# Fitting an antibody to the loop and helix of a bacterial antitoxin

The surface covered by this antibody had two parts: a short loop, and a stretch of helix bearing acidic side chains. It belongs to an MbcA/ParS/Xre antitoxin family protein from Burkholderiales.

Target sequence: MLNSRDPKKEQLAALRAEVVRMVAESGNPEGFDPDSWLQQWLSSPNPALGNRQPDSLLDSPDGFQDVLDVLRSMQSGAYR

Starting antibody Fv: VH: DVQLQESGPSLVKPSQTLSLTCSVTGDPSTVVVLSWIRKFPGNRLEYMGYVNSDGNTNYNPSLKSRISITRDTSKNQYYLDLNSVTTEDTATYYCANGSFNYWGQGTLVTVSA VL: DIVLTQSPATLSVTPGNSVSLSCRASQSISKILHWYQQKSHESPRLLIKYASRLMSGIPSRFSGSGSGTDFTLSINSVETEDFGMYFCQQVKSWPLTFGGGTKLEIK

Predicted complex (target, then binder):
């Protein structure tokens, strides 16, 4: 079992939980693969993050919060 | 900490190319995306474009035929070239990082015959 | 392009009073909006990211709210150092755009 003091692992788990929650509330959860979706999303430059890849931001508290804010906006900002 | 500083000419003649440099000092690893922004007389701000760590760029469509943003990774410098300037390009030019929490001091460029 | 309309253009206030500055987007931008302060002869200072997240080092009298098209920057008990220009910026859609600004001045 991995050490709970690995902050990137804990941050990834938090992002995964958020994706699962958002899809259950607002999307079609059947057939959805949150791990595959999140891997692709984290590696893709995002305009709302200054066109940075989200996975490059997870190592700092401010960067992680930026990623989380952008991820949550996909639910609250009327589905794009 | 990181520091950004713009440099270049303060006066450019119409039809010439405006060329500016943004120098990054301190911890340059915190600058993954470098943006250029300008402020016109009358306090209007315009986002001009960016370059990222892979060298990929995106430009404001209003400038796309005239703008080039490049970088020199060995010097931690970023460059703005704006071709065919007119007096309407008179502005204070800023560089900023991708999260917009670090800005240079800005440099006023006047375009005048 | 997404147009951001800031109102009022100028807001006169006596220090100690509270104010609200408006930013309205021409289409929904979710919460993907930043607020800046800019004083004379200075660079813009990022106050708030993503509509409501206050940046480190910014006094707690500043707060942000809103989603969709209507956003507010609030300053509780304005202090003399708060006078200057305030800009909103959307970072939802390319090209990124700024509002026209609100000047906060002493009454």
């Amino acid at each position: 079992m991995l050490n709970s003091r690995d902050p990137k692992k804990e941050q990834l788990a938090a992002l995964r939980a958020e994706v699962v929650r958002m899809v259950a509330e607002s999307g079609n959860p059947e057939g959805f693969d949150p791990d595959s979706w999140l891997q692709q999303w984290l590696s893709s430059p995002n305009p709302a993050l200054g066109n940075r890849q989200p996975d490059s931001l997870l190592d700092s508290p401010d960067g992680f919060q930026d990623v989380l804010d952008v991820l949550r906006s996909m639910q609250s900002g009327a589905y794009r | 900490d990181v520091q950004l500083q713009e440099s270049g000419p303060s006066l450019v003649k119409p039809s010439q190319t405006l060329s500016l440099t943004c120098s990054v000092t301190g911890d340059p690893s915190t600058v993954v995306v470098l943006s250029w922004i300008r402020k016109f007389p009358g306090n209007r701000l315009e986002y001009m474009g960016y370059v990222n760590s892979d060298g990929n760029t995106n430009y404001n469509p209003s400038l796309k035929s005239r703008i080039s943003i490049t970088r020199d990774t060995s010097k931690n410098q970023y460059y703005l070239d704006l071709n065919s300037v007119t007096t309407e390009d008179t502005a204070t030019y800023y560089c900023a990082n991708g999260s917009f929490n670090y800005w240079g001091q800005g440099t006023l460029v006047t375009v005048s015959a | 392009d997404i147009v951001l309309t800031q109102s009022p253009a100028t807001l006169s206030v006596t220090p100690g009073n509270s104010v609200s500055l408006s930013c309205r987007a021409s289409q929904s931008i979710s919460k993907i909006l930043h607020w800046y302060q800019q004083k004379s002869h200075e660079s813009p200072r990022l106050l708030i990211k993503y509509a409501s997240r206050l940046m480190s080092g910014i006094p707690s009298r500043f707060s942000g709210s809103g989603s969709g098209t209507d956003f507010t920057l609030s300053i509780n008990s304005v202090e003399t150092e708060d006078f200057g220009m305030y800009f909103c910026q959307q970072v939802k859609s390319w090209p990124l755009t700024f509002g026209g600004g609100t000047k906060l001045e002493i009454k």

The target's loop ran from Pro47 to Arg52, and its helix contributed Gln65, Asp66, Asp69, Val70 and Ser73. Antibody residues are marked HC (heavy chain) or LC (light chain) and numbered sequentially along each chain; unmarked residues are the target's.

All structures and binding outcomes here were computed, and none was checked by experiment. At each step, a script altered the best design so far, called the parent.

## 1. HC Asn52→Leu and LC Tyr50→Met

HC Asn52 had no consistent target contact, while LC Tyr50 hydrogen-bonded to the Ala48 backbone and lay against Asp66, Asp69 and Val70. The pair came out far behind in the prediction, with no reliable pose. Methionine lacks tyrosine's ring and hydroxyl, so it may have failed to bridge loop and helix, though the leucine could share the blame.

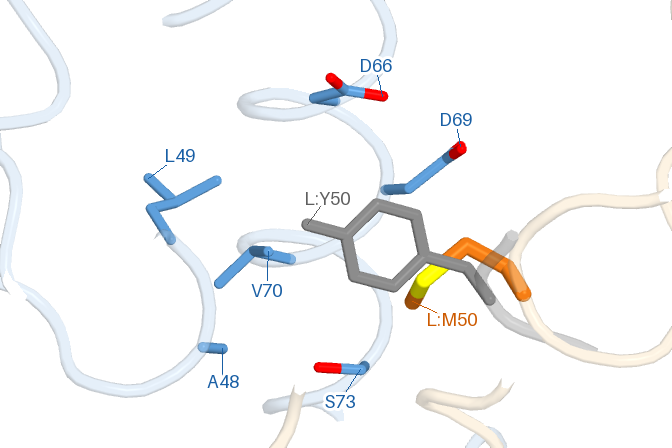
LC Tyr50→Met near Ala48, Asp66, Asp69 and Val70, with the old side chain gray, the new one orange and target residues blue. Throughout, dashed lines are the polar contacts of just the one model drawn; the text counts only contacts that most of the models share.

## 2. HC Ser99→Thr and LC Ser30→Lys

HC Ser99 grazed Arg52, and LC Ser30 rested on Ser73. This variant outperformed the start in silico and became the parent. The threonine brushed Leu49 and Gly50 and the lysine stayed on Ser73, while LC Arg53 lost its hydrogen bond to the Gln65 backbone and its packing on Asp66. These contacts do not explain the gain.

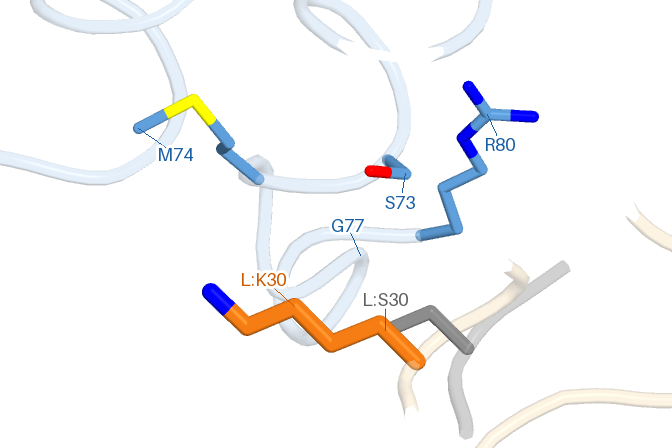
LC Ser30→Lys with Ser73, Met74, Gly77 and Arg80.

## 3. HC Thr99→Val and LC Lys49→Arg

HC Thr99 lightly touched Leu49 and Gly50; LC Lys49, a framework residue, formed a salt bridge with Asp66. Together the swaps were predicted to be very damaging. Both replacements kept those contacts, leaving the cause unclear: either the missing hydroxyl or the bulkier cation might have mattered.

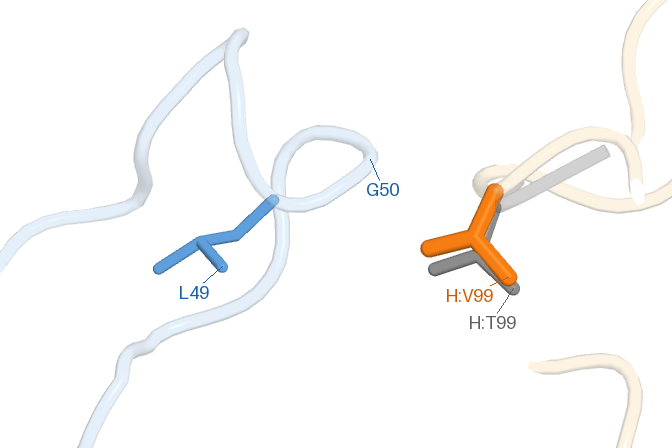
HC Thr99→Val beside Leu49 and Gly50.

## 4. LC Ile32→Asp and LC Leu96→Ala

LC Ile32 nestled against Ala48, Val70 and Ser73, whereas LC Leu96 only skimmed Pro47. The variant was predicted to bind much worse and could not be placed confidently. Aspartate seems the likelier cause, since burying a charge against a largely nonpolar patch is costly.

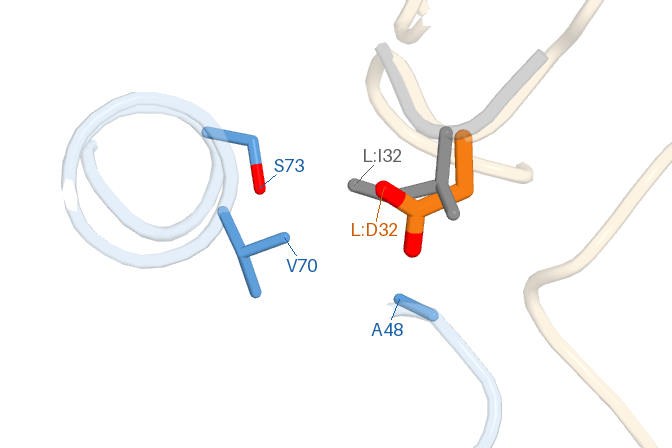
LC Ile32→Asp overlaid on the parent's pose, with Ala48, Val70 and Ser73.

## 5. HC Val33→Ser

HC Val33, in CDR-H1, made only glancing contact with Gly50, Asn51 and Arg52. Replacing it was computed to be highly unfavorable, and no dependable pose emerged. Such light contact hardly accounts for that, so valine's nonpolar bulk may have supported the antibody's own binding surface.

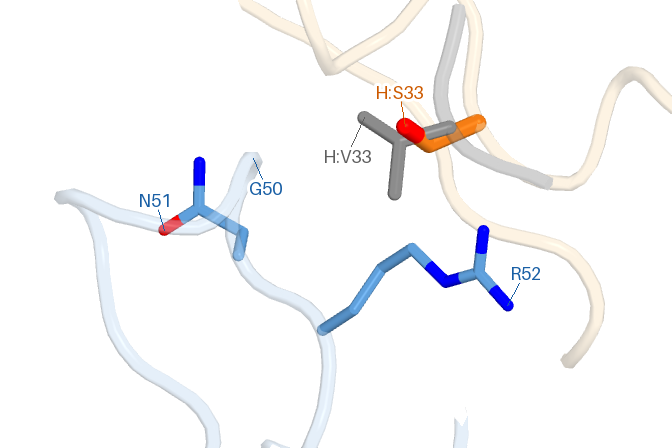
HC Val33→Ser overlaid on the parent's pose, with Gly50, Asn51 and Arg52.

## 6. HC Val33→Thr and LC Ile32→Ser

HC Val33 bordered the target loop, and LC Ile32 covered Ala48, Val70 and Ser73. The design underperformed badly in silico, its placement uncertain. Threonine keeps valine's shape but adds polarity, and serine gives up most of isoleucine's packing surface; either could have been responsible.

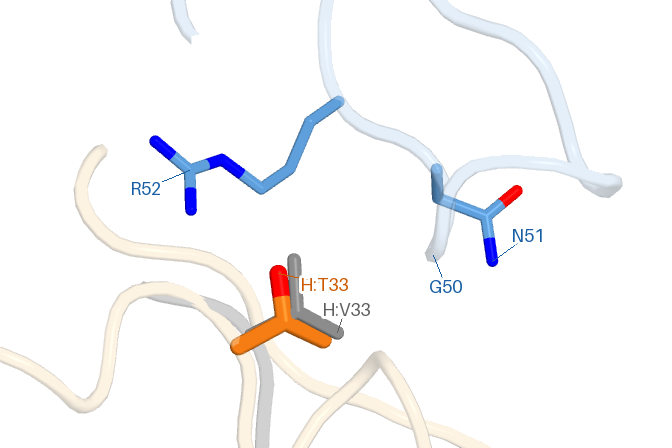
HC Val33→Thr overlaid on the parent's pose, with Gly50, Asn51 and Arg52.

## 7. HC Gly98→Val and LC Lys30→Arg

HC Gly98, in CDR-H3, just reached Gly50, and LC Lys30 leaned on Ser73. Predicted binding was far worse, with no convincing pose. Arginine preserved the charge, so suspicion falls more on valine, which could have crowded the target loop or strained a backbone suited to glycine.

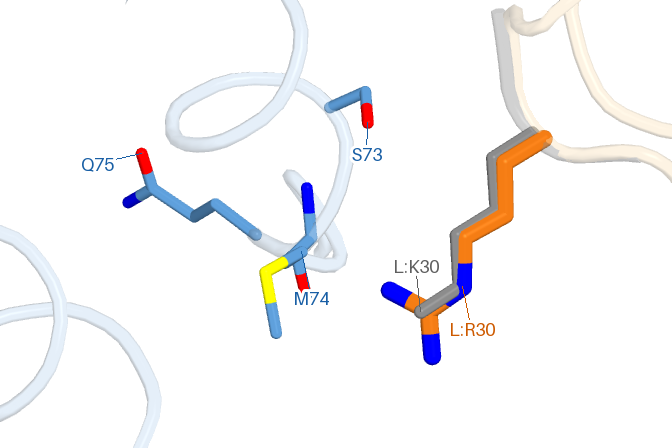
LC Lys30→Arg overlaid on the parent's pose, with Ser73, Met74 and Gln75.

## 8. LC Trp94→Leu

LC Trp94, in CDR-L3, had no lasting contact with the target. The swap was predicted to be advantageous and was carried forward. Leucine packed against Pro47, and LC Arg53 regained its hydrogen bond to the Gln65 backbone. The smaller hydrophobic side chain probably fitted the proline ring more readily than the broad indole.

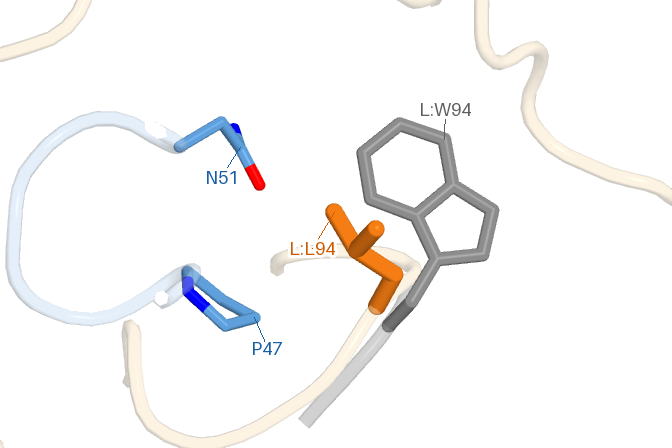
LC Trp94→Leu beside Pro47 and Asn51.

## 9. HC Gly98→Arg and LC Ile32→Val

HC Gly98 sat at the edge of Gly50, while LC Ile32 met Ala48, Val70 and Ser73. In the prediction, this combination fell far behind and yielded no trustworthy pose. Arginine may have found no room, although even trimming one carbon from isoleucine could have loosened the packing.

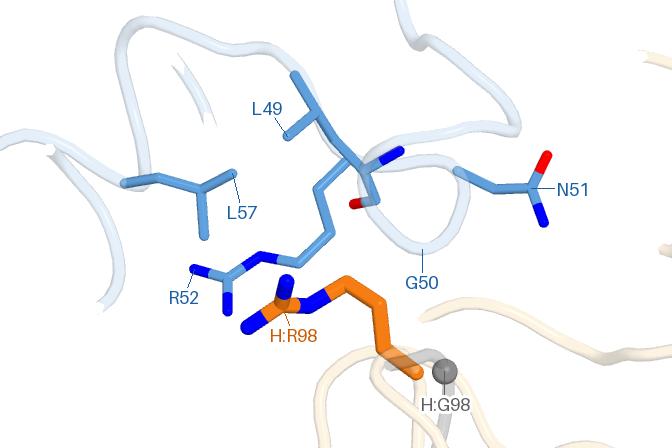
HC Gly98→Arg overlaid on the parent's pose, with Leu49, Gly50, Asn51 and Arg52.

## 10. LC Lys30→Glu and LC Arg53→Glu

LC Lys30 contacted Ser73. LC Arg53 lay along Gln65, hydrogen-bonded to its backbone, and formed salt bridges with Asp66 and Asp69. The double charge reversal was computed to be strongly unfavorable, leaving the pose unresolved. Glutamate facing those aspartates would plausibly turn attraction into repulsion.

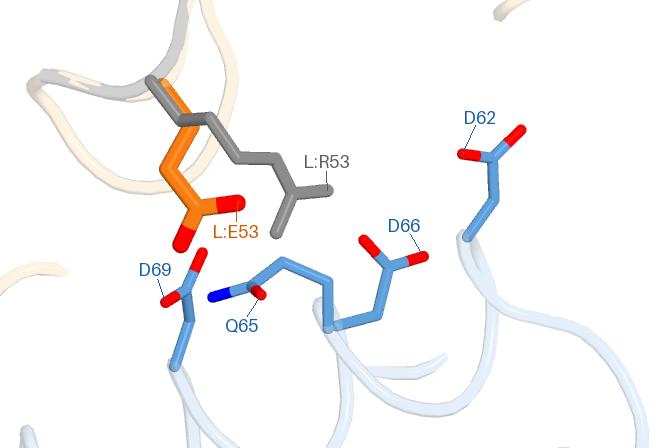
LC Arg53→Glu overlaid on the parent's pose, with Asp62, Gln65, Asp66 and Asp69.

## 11. HC Gly98→Ser and LC Val91→Glu

HC Gly98 brushed Gly50; LC Val91 packed against Ala48 and shared a backbone-to-backbone hydrogen bond with it. These swaps were predicted to be severely damaging, and no firm pose was found. Glutamate may have been hard to bury beside the alanine, or even serine may have been too much in glycine's place.

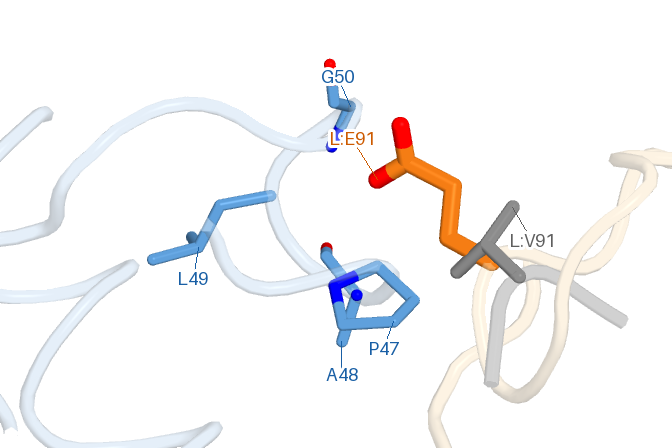
LC Val91→Glu with Pro47, Ala48, Leu49 and Gly50.

## 12. HC Tyr50→Phe and LC Lys30→Thr

HC Tyr50 rested against Asn51, and LC Lys30 against Ser73. The pair came out ahead in the prediction and became the new parent. Both contacts persisted, suggesting that neither the tyrosine hydroxyl nor the lysine charge was needed. The contacts do not reveal which swap helped.

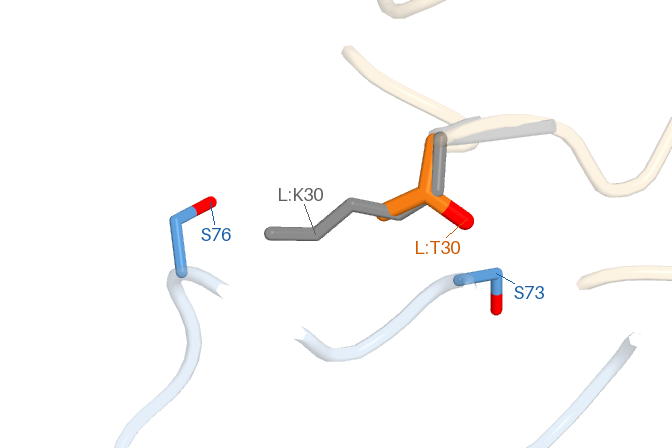
LC Lys30→Thr beside Ser73 and Ser76.

## 13. HC Phe50→Ile and LC Leu94→Arg

HC Phe50 packed against Asn51, and LC Leu94 against Pro47. The variant underperformed in silico. Both contacts survived, and arginine added a hydrogen bond to Asn51. That bond may not have repaid the cost of losing a flat ring or partly burying a charge.

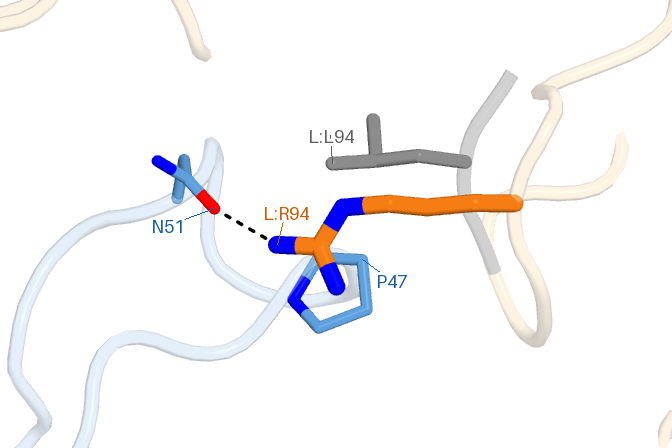
LC Leu94→Arg beside Pro47 and Asn51.

## 14. LC Arg53→Lys and LC Leu94→Gln

LC Arg53 engaged Gln65, Asp66 and Asp69, while LC Leu94 covered Pro47. This design was predicted to bind worse. Lysine kept the salt bridges but lost the packing and the Gln65 backbone bond. Glutamine traded Pro47 for a hydrogen bond to Asn51, and LC Tyr50 gained packing on Ala48. Charge and polar bonding apparently could not replace the lost fit.

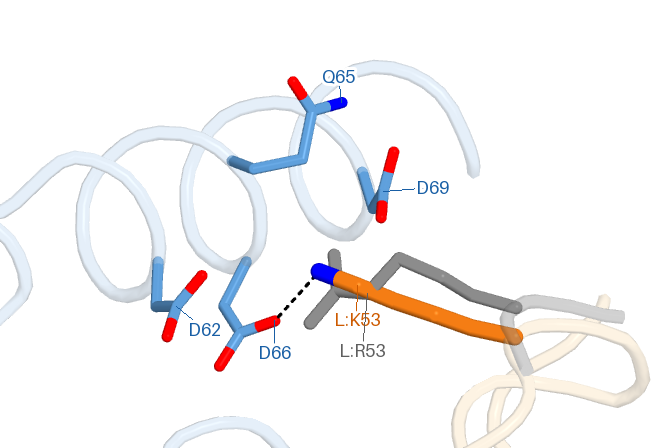
LC Arg53→Lys with Asp62, Gln65, Asp66 and Asp69.

## 15. LC Arg53→His

LC Arg53, in CDR-L2, tied the Gln65 backbone to the acidic Asp66 and Asp69. On its own, this swap came out far behind in the prediction, without a credible pose. Histidine is shorter and mostly uncharged at neutral pH, so it probably could not sustain the salt bridges.

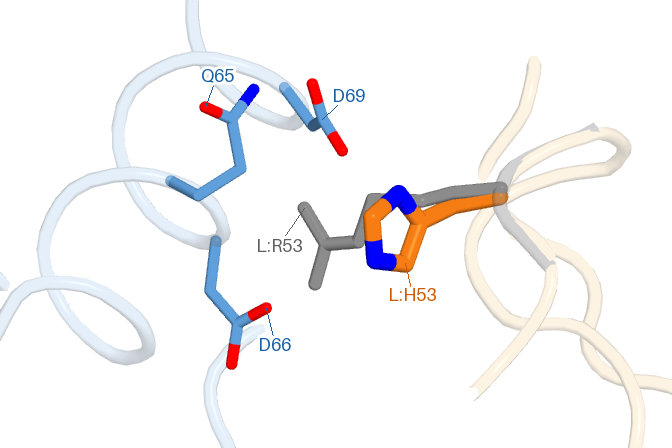
LC Arg53→His overlaid on the parent's pose, with Gln65, Asp66 and Asp69.

## 16. HC Thr99→Ser

HC Thr99 skimmed Leu49 and Gly50. Restoring serine was predicted to be tolerated, with about the same result, and the parent was kept. Serine grazed only Gly50. Threonine's methyl thus seemed to add little, hinting that step 2 owed more to its LC swap.

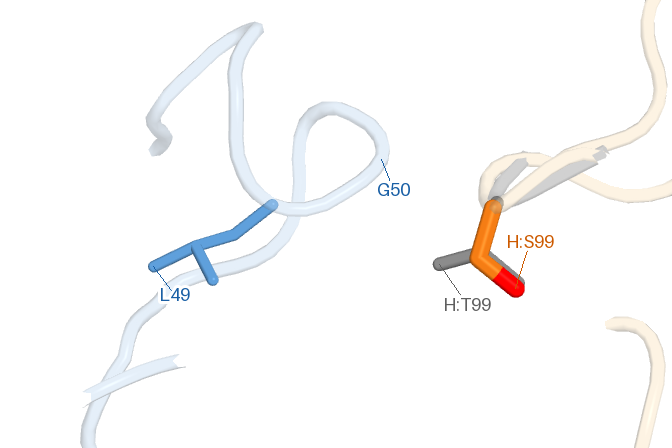
HC Thr99→Ser beside Leu49 and Gly50.

## 17. HC Val33→Gly and LC Lys92→Arg

HC Val33 lightly met Gly50, Asn51 and Arg52, and LC Lys92 grazed Pro47. The combination was computed to be very unfavorable. The pose shifted, and glycine made no consistent target contact, while arginine still brushed Pro47. This fitted a supporting role for the valine, as inferred in step 5.

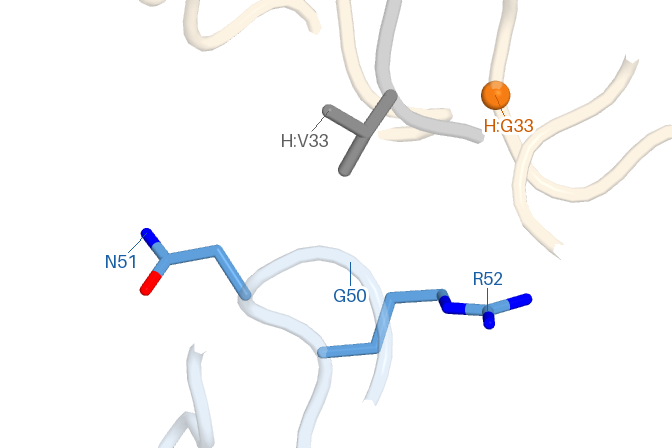
HC Val33→Gly with Gly50, Asn51 and Arg52.

## 18. LC Ser93→Tyr and LC Leu96→Ala

LC Ser93 and LC Leu96 each made faint contact with Pro47. The variant came out roughly level in the prediction, so the parent stayed. Neither replacement touched the target consistently, suggesting both positions were peripheral. Tolerance of the alanine here pointed further toward the aspartate as the problem in step 4.

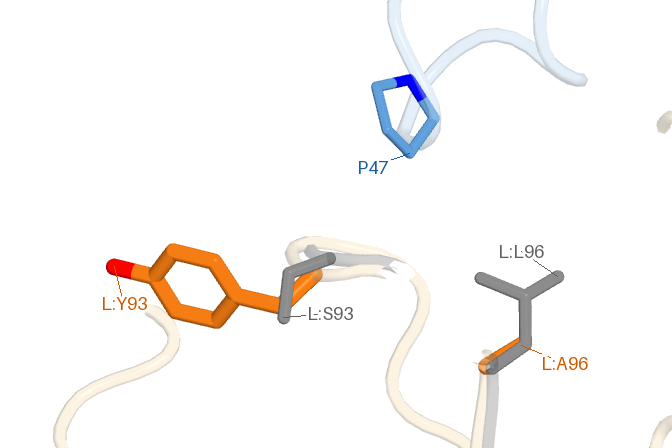
LC Ser93→Tyr and LC Leu96→Ala near Pro47.

## What this target wants

The best design came from step 12 and carried HC Tyr50→Phe, HC Ser99→Thr, LC Ser30→Thr and LC Trp94→Leu. It was predicted to bind far better than the start, though its modelled interface was only moderately confident.

Final antibody Fv: VH: DVQLQESGPSLVKPSQTLSLTCSVTGDPSTVVVLSWIRKFPGNRLEYMGFVNSDGNTNYNPSLKSRISITRDTSKNQYYLDLNSVTTEDTATYYCANGTFNYWGQGTLVTVSA VL: DIVLTQSPATLSVTPGNSVSLSCRASQSITKILHWYQQKSHESPRLLIKYASRLMSGIPSRFSGSGSGTDFTLSINSVETEDFGMYFCQQVKSLPLTFGGGTKLEIK

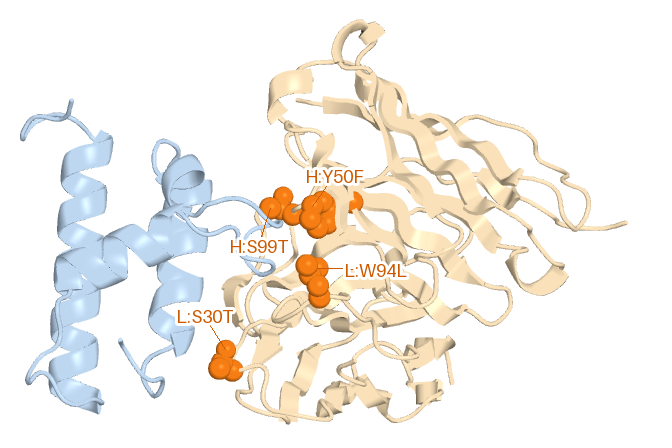
The final complex, with the target pale blue, the antibody pale orange and side chains that differ from the start as orange spheres.

Along the helix, the predictions favored positive charge with the right reach: LC Arg53 facing Gln65, Asp66 and Asp69, and LC Lys49 facing Asp66. Between helix and loop, they favored keeping aromatic LC Tyr50 and hydrophobic LC Ile32 and LC Val91 around Ala48 and Val70, although these were only changed alongside other swaps.

On the loop, they favored nonpolar packing: LC Leu94 on Pro47 and HC Phe50 on Asn51, with the untested HC Val32 on Arg52. HC Val33, and probably HC Gly98, were best left alone despite their light contacts. There appeared to be more freedom at LC 30, LC 93 and LC 96, and HC 99 accepted serine or threonine.

The predictions argued against acidic residues facing the aspartates or the nonpolar patch, shorter replacements for LC Arg53, and trading snug packing for an extra hydrogen bond.